The target is a MafI family immunity protein from Enterobacteriaceae, or possibly one domain of it. Its site is a largely helical surface, where acidic side chains surround a patch of aromatic and aliphatic ones.

Target sequence: MDIKYKEIEAKLFELIDMLKTCFTQTELDEVIEFIKYNEYGLALDTVIDIIIEEDKKINNDILNMMIKLSNIMNLDSESLNKKMIAYIL

The binder is an antibody Fv, which starts as: VH: QVQLVQSGAEVKKPGASVKVSCKASGYTSTRYFIHWVRQAPGQGLEWMGWIYFSSGLTNYTQMFQGRVTMTRDTSISTAYMEVSRLRSDDTAVYYCARAAVILGSILGLDVWGKGTTVTVSS VL: QSALTQPPSASGSPGQSVTISCTGTSSNIGDDDDVSWYQQHPGKAPKLMIYEVSKRPSGVPDRFSGSKSGNTASLTVSGLQAEDEADYYCSSLGIDIEIVFGGGTKLTVL

Backbone model:
Amino acid sequence: MDIKYKEIEAKLFELIDMLKTCFTQTELDEVIEFIKYNEYGLALDTVIDIIIEEDKKINNDILNMMIKLSNIMNLDSESLNKKMIAYIL
Amino acid sequence: QVQLVQSGAEVKKPGASVKVSCKASGYTSTRYFIHWVRQAPGQGLEWMGWIYFSSGLTNYTQMFQGRVTMTRDTSISTAYMEVSRLRSDDTAVYYCARAAVILGSILGLDVWGKGTTVTVSS
Amino acid sequence: QSALTQPPSASGSPGQSVTISCTGTSSNIGDDDDVSWYQQHPGKAPKLMIYEVSKRPSGVPDRFSGSKSGNTASLTVSGLQAEDEADYYCSSLGIDIEIVFGGGTKLTVL
């Protein structure tokens, strides 16, 4: 129905594919569970929380996808970028 | 052991506001929901909404039409629920309850507070 | 008025089995929807007995079981004991993590 929601879902699954290099399957399943319930903001928040809590290191491609998602969902991309600085390879 | 400790009973007049607190203890993560559920005397359970403790994101039932606000203070592990423009039919026991996210699944409401009785009378 | 329909009462004798139904629609109790069951004694908070249709939390005895068929979930309490006398509520977890409760069933142990 909503083309914007379909775009957000597609990009979230693309992000999940990129995160397979550093997230466990259980961690990815938690993100997917929020997508199942149409909680796309919570799905992105969960990615952020796992990176911080588990001290994950991410590349710039992952960060750029997270920022892109934040922008599409009208979330605070500056705050996201500040939180992720310590976790960039 | 995880516990939810709620603030004490409240007596209010119509048109006033009430703010109920729900303090979580024994929990090491912020990745959980606090749901608020009320129960009028002799009635069933009625879902009001949730707050996700990590982000502060909320979702409210439409029935309250902007009368409810849920917030949290992560520094003291406490969630709050405020109902404004109280009516006599808002008289109820108000529960907070936790839904944890464990092993990639969102659980049912596995931990409940004891409830806060709010009486609205003129 | 609840979107999930439960019988208002149920009864059984000690040692018997009782089944409580919870009927909804495909939008709240369909193939992919999670159902939970809560027990509530008078003056007490509800207690989670069953989640994800049929799973028991730690500490809930295996005489409590849950199932779902079509748009109807069922809670079965076997080997009834006096302390099982309580109100029982079903719930569904839906889109946007919204919860819908059934109207409740008062279980009497005769």

Nothing here is measured: all structures and binding effects are computational predictions. Numbering is sequential along each chain; binder residues are marked VH or VL, and unmarked residues belong to the target.

At the outset, VH Phe33, VH Trp50 and VH Tyr52 gather around Leu42, while CDR-H3 and CDR-L3 enclose Tyr37. VH Arg31 forms salt bridges with Glu30 and Glu53. Each candidate is built on the best design so far, the working design, and compared with it.

## Candidate 1

With VH F33N/Y52F/S105K and VL I97L applied, predicted binding is greatly reduced. VH Phe33 and VH Tyr52 originally lie against Phe34 and Leu42, VL Ile97 meets Phe34, Tyr37 and Glu39, and VH Ser105 grazes Glu33. The candidate has no reliable pose, so its contacts are unknown. A polar asparagine on the hydrophobic patch is a plausible culprit, but the four replacements cannot be separated.

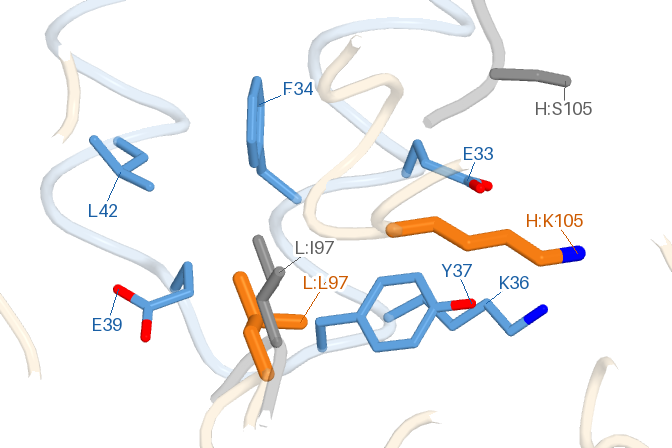
VL I97L and VH S105K are laid onto the earlier pose, with old side chains gray, new ones orange, and target residues including Glu33, Phe34 and Tyr37 blue. Dashes in these pictures mark polar contacts in a single prediction; the description keeps to bonds found in a majority of the models.

## Candidate 2

With VH F33V/W50F/S54H and VL D34V in place, the binder is predicted to fall far short of the working design, and it cannot be placed with confidence. Two side chains covering Leu42 shrink. The replacements also remove VH Ser54, which hydrogen-bonds to Asp49, and VL Asp34, which hydrogen-bonds to Tyr37. Any relief of repulsion between VL Asp34 and Glu33 seems to be outweighed.

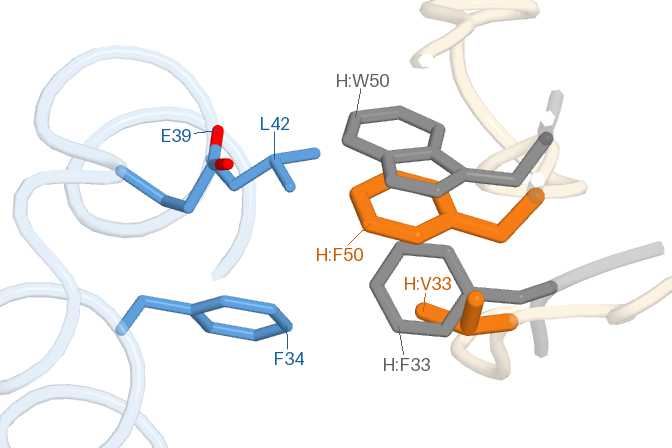
VH W50F/F33V is shown with Phe34, Glu39 and Leu42.

## Candidate 3

Per the model, VH F33Y probably lowers affinity sharply. The original ring rests on Phe34 and Leu42, and adding just a hydroxyl leaves no trustworthy pose. This spot may have neither room nor a hydrogen-bond partner for it.

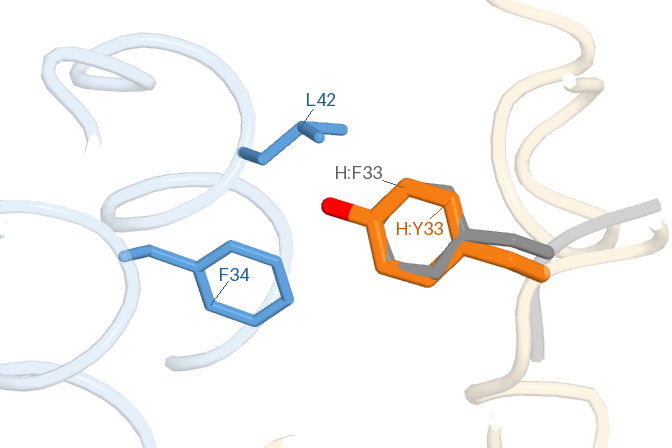
VH F33Y is shown beside Phe34 and Leu42.

## Candidate 4

Modelling VH L57R suggests much better binding, and it becomes the working design. The leucine in CDR-H2 touches only Leu42. Arginine keeps that contact, extends to Gly41 and Leu75, and forms a salt bridge with Asp45. It likely suits the edge of the patch because its aliphatic stem covers nonpolar surface while its charged tip reaches a carboxylate. Elsewhere, VH Ser55 settles against Asp45 and VL Asp32 gains a backbone hydrogen bond to Lys36.

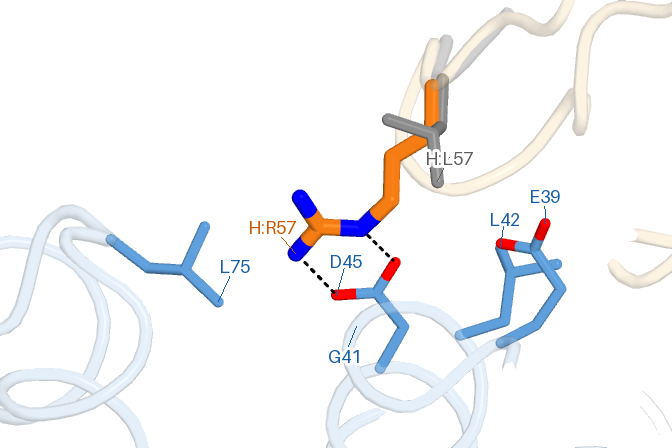
VH L57R is shown with Gly41, Leu42, Asp45 and Leu75.

## Candidate 5

Introducing VH S105H leaves predicted affinity about unchanged, so it is not kept. Serine and histidine alike only brush Glu33 from CDR-H3. Neighbouring VH Ile106 gains a backbone hydrogen bond to Glu33, with no evident benefit.

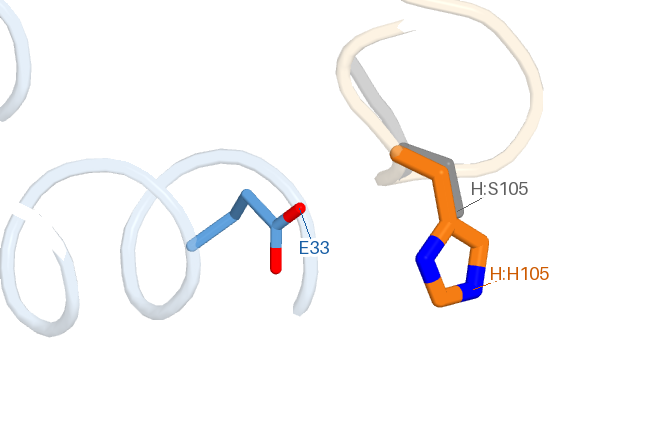
VH S105H is shown near Glu33.

## Candidate 6

VH F33K yields a binder expected to grip the target far less firmly than the working design. The phenylalanine's packing against Phe34 and Leu42 gives way to no dependable pose. Lysine would presumably have to bury its charge against those hydrophobic side chains, shedding water with little in return.

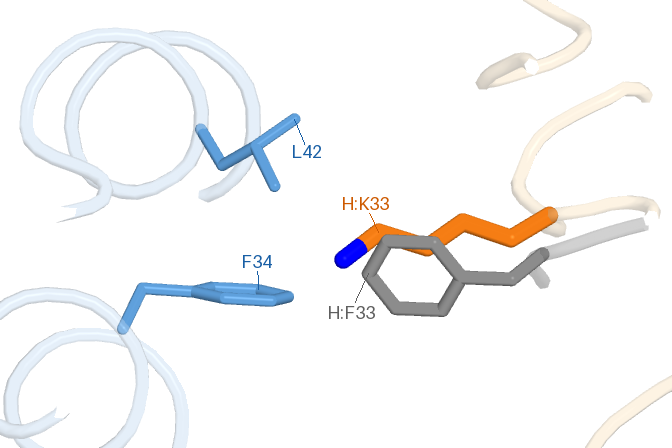
VH F33K is laid onto the earlier pose beside Phe34 and Leu42.

## Candidate 7

With VL D96N applied, predicted binding is enhanced, and the replacement is carried forward. This CDR-L3 residue makes a main-chain hydrogen bond with the backbone of Tyr37, which leaves the aspartate close to Glu39. Asparagine preserves the backbone bond and hydrogen-bonds to Glu39. The gain probably comes from turning a repulsion into a favorable contact with almost no change in shape.

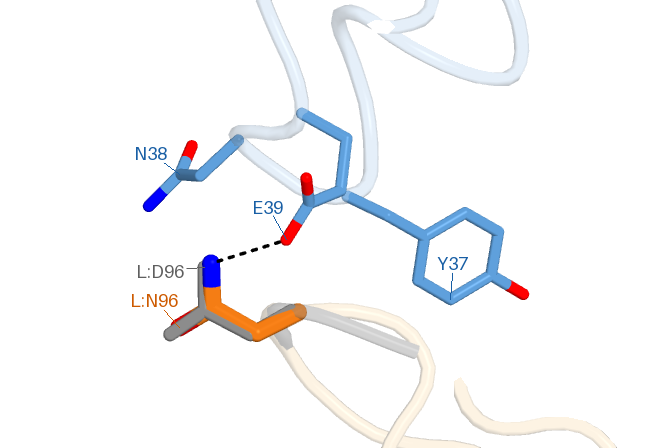
VL D96N is shown with Tyr37, Asn38 and Glu39.

## Candidate 8

With VL E98Q in place, the modelled binder appears to match the working design, which stays as it is. Neither side chain makes a lasting target contact. VL Asn96 gains a hydrogen bond to the Asn38 backbone, while VH Arg31 loses its packing against Glu53. Removing a negative charge seems to matter little by itself when no target carboxylate is close.

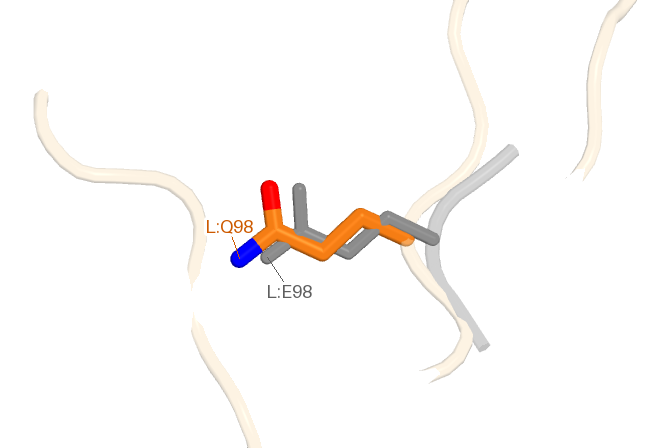
VL E98Q is shown with no target residue near enough to draw.

## Candidate 9

Per the model, VH G104V with VL N96S probably lowers affinity, and the pair is dropped. Valine rests on Thr26, Asp29 and Glu30, which glycine only skims. Serine keeps the backbone bond to Tyr37 but loses the hydrogen bond to Glu39. The cost could lie in that loss, in pressing a nonpolar group onto carboxylates, or in giving up glycine's flexibility in CDR-H3.

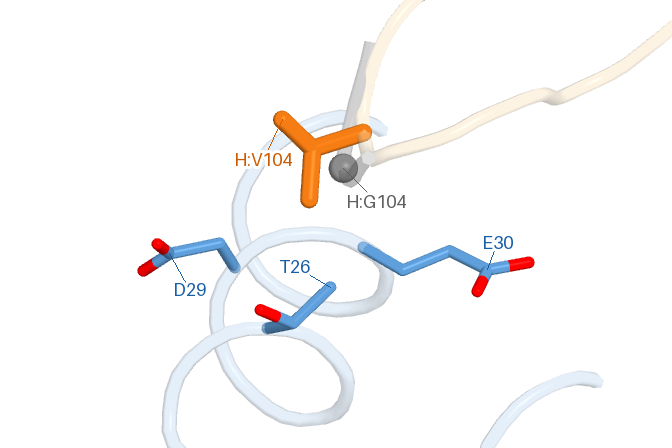
VH G104V is shown with Thr26, Asp29 and Glu30.

## Candidate 10

Modelling VH L103D/S105H/L109M with VL E98Q suggests better binding, and all four enter the working design. Before and after, VH position 103 only grazes Thr26 and VH position 105 only grazes Glu33, while the other two have no stable contact. VH Arg57 even loses its contact with Leu75, so the contacts do not explain the gain. VH S105H and VL E98Q are each neutral when tried alone, which points to the other replacements or to the combination.

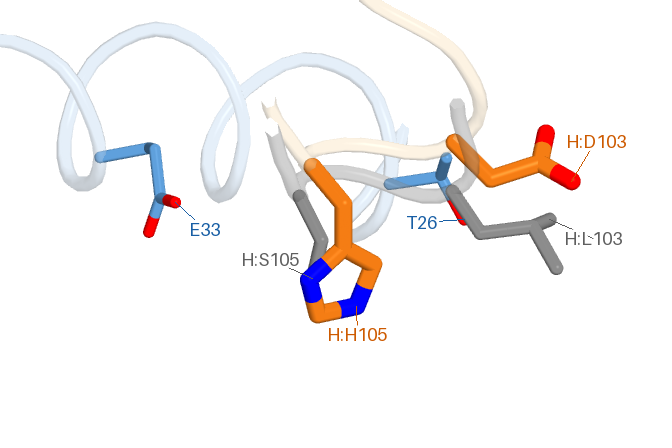
VH L103D/S105H is shown near Thr26 and Glu33.

## Candidate 11

Introducing VH S29G leaves computed affinity essentially where it is, and serine stays. A glancing contact between CDR-H1 and Glu53 disappears, while VH Arg57 regains Leu75 and VH Ile106 makes a backbone hydrogen bond to Glu33. The serine appears to contribute little in this setting.

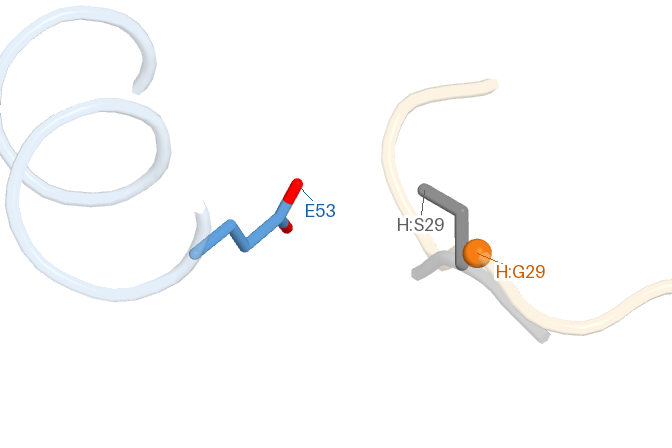
VH S29G is shown near Glu53.

## Candidate 12

VH S55W yields a binder predicted to grip about as firmly as the working design, and it is not adopted. Serine touches and hydrogen-bonds to Asp45. Tryptophan spreads across Asp45, Ile48 and Asp49 and hydrogen-bonds to Asp49 instead, while VH Arg31 loses its packing on Glu53. This looks like an even trade despite the wider coverage.

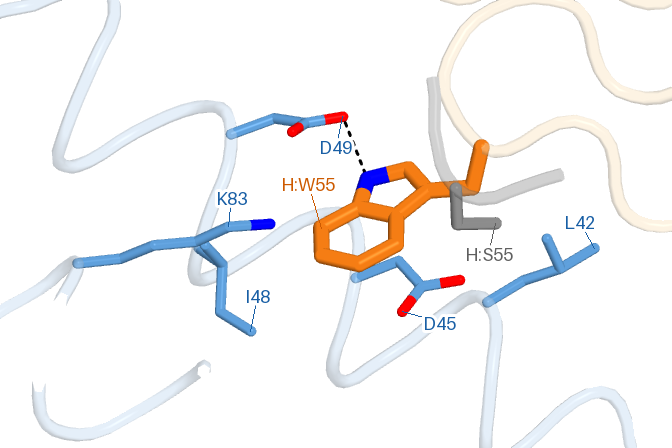
VH S55W is shown with Asp45, Ile48 and Asp49.

## Candidate 13

With VH S55N/R57L/D103K and VL N96D applied, predicted binding is greatly reduced. The salt bridge to Asp45 goes, and VL Asp96 again faces the like charge of Glu39, without the hydrogen bonds to Asn38 and Glu39. Packing is also lost between VH Trp50 and Leu42 and between VH Arg31 and Glu53. VH Asn55 still hydrogen-bonds to Asp45, and VH Lys103 stays at the fringe near Thr26. The two reversions are the likeliest cause, since each undoes a gain seen in isolation.

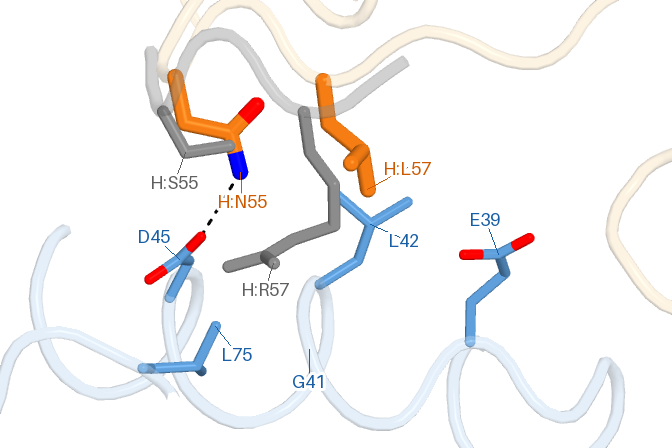
VH R57L/S55N is shown with Gly41, Leu42 and Asp45.

## Candidate 14

With VL N96K in place, the binder is predicted to match the working design, so asparagine stays. Lysine keeps the backbone bond to Tyr37 and exchanges hydrogen bonds to Asn38 and Glu39 for packing on the former and a salt bridge with the latter. The cost of desolvating and ordering a lysine may cancel the benefit of its charge.

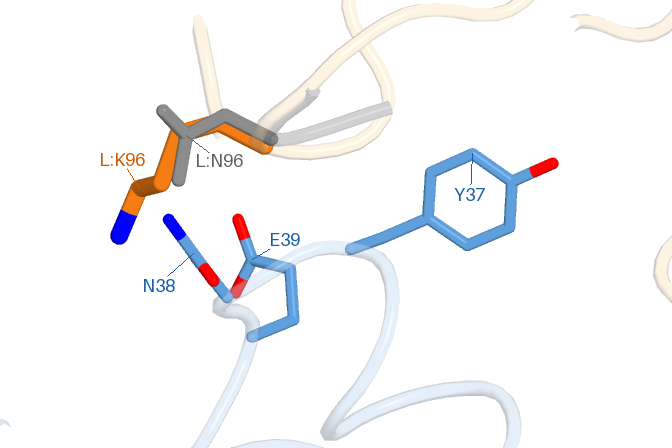
VL N96K is shown with Tyr37, Asn38 and Glu39.

## Candidate 15

Per the model, VH F33L/L107Q probably boosts affinity, and both replacements are kept. VH Leu33 only brushes Leu42, where phenylalanine lies against both Phe34 and Leu42, and VH position 107 has no steady contact either way. The new contacts arise elsewhere: VH Ser29 hydrogen-bonds to Glu53, VH Arg31 rests on Ile50, and VH His105 hydrogen-bonds to Glu33. A smaller, still nonpolar side chain may let the loops settle differently, but the glutamine could equally be reshaping CDR-H3.

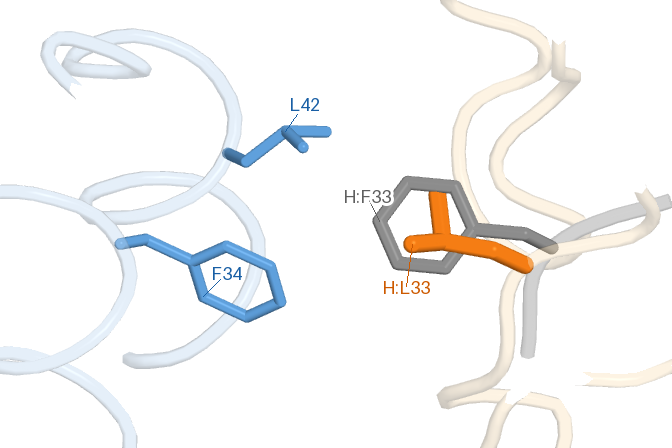
VH F33L is shown beside Phe34 and Leu42.

## The resulting design

Candidate 15 is the best overall, with predicted binding far better than the start. It carries VH F33L/L57R/L103D/S105H/L107Q/L109M and VL D96N/E98Q.

Final sequence: VH: QVQLVQSGAEVKKPGASVKVSCKASGYTSTRYLIHWVRQAPGQGLEWMGWIYFSSGRTNYTQMFQGRVTMTRDTSISTAYMEVSRLRSDDTAVYYCARAAVIDGHIQGMDVWGKGTTVTVSS VL: QSALTQPPSASGSPGQSVTISCTGTSSNIGDDDDVSWYQQHPGKAPKLMIYEVSKRPSGVPDRFSGSKSGNTASLTVSGLQAEDEADYYCSSLGINIQIVFGGGTKLTVL

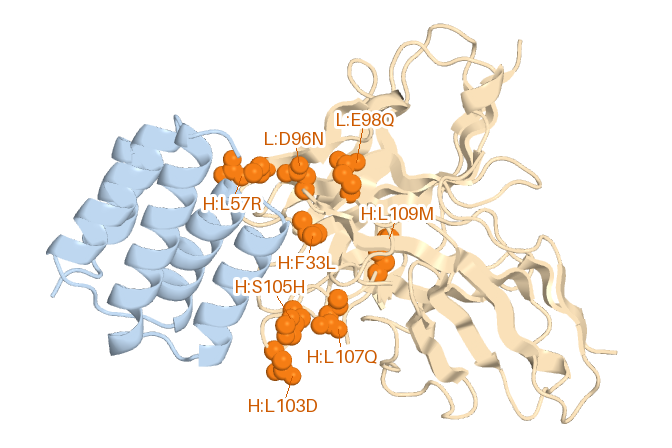
The final complex has the target in pale blue and the binder in pale orange, with side chains that differ from the start as orange spheres.

The predictions favor a nonpolar center ringed by partners for the target's carboxylates. VH Trp50 and VH Tyr52 cover Leu42, while VH Val101, VH Ile106, VL Leu93, VL Ile95 and VL Ile97 between them cover Phe34 and Tyr37. At the rim, VH Arg31 pairs with Glu30 and Glu53, and VH Ser54 and VH Ser55 hydrogen-bond to Asp49 and Asp45. Most of these roles rest on modelled contacts rather than single replacements.

The clearest preferences are for arginine at VH position 57, reaching Asp45, and for asparagine or lysine at VL position 96, facing Glu39. VH position 33 accepts phenylalanine, or leucine alongside VH Gln107. Tyrosine and lysine are strongly disfavored there, while asparagine and valine appear only in poorly faring combinations. The predictions argue against polar or charged groups at that hydrophobic spot, against an acid next to Glu39, and against counting on extra bulk at the rim to strengthen binding.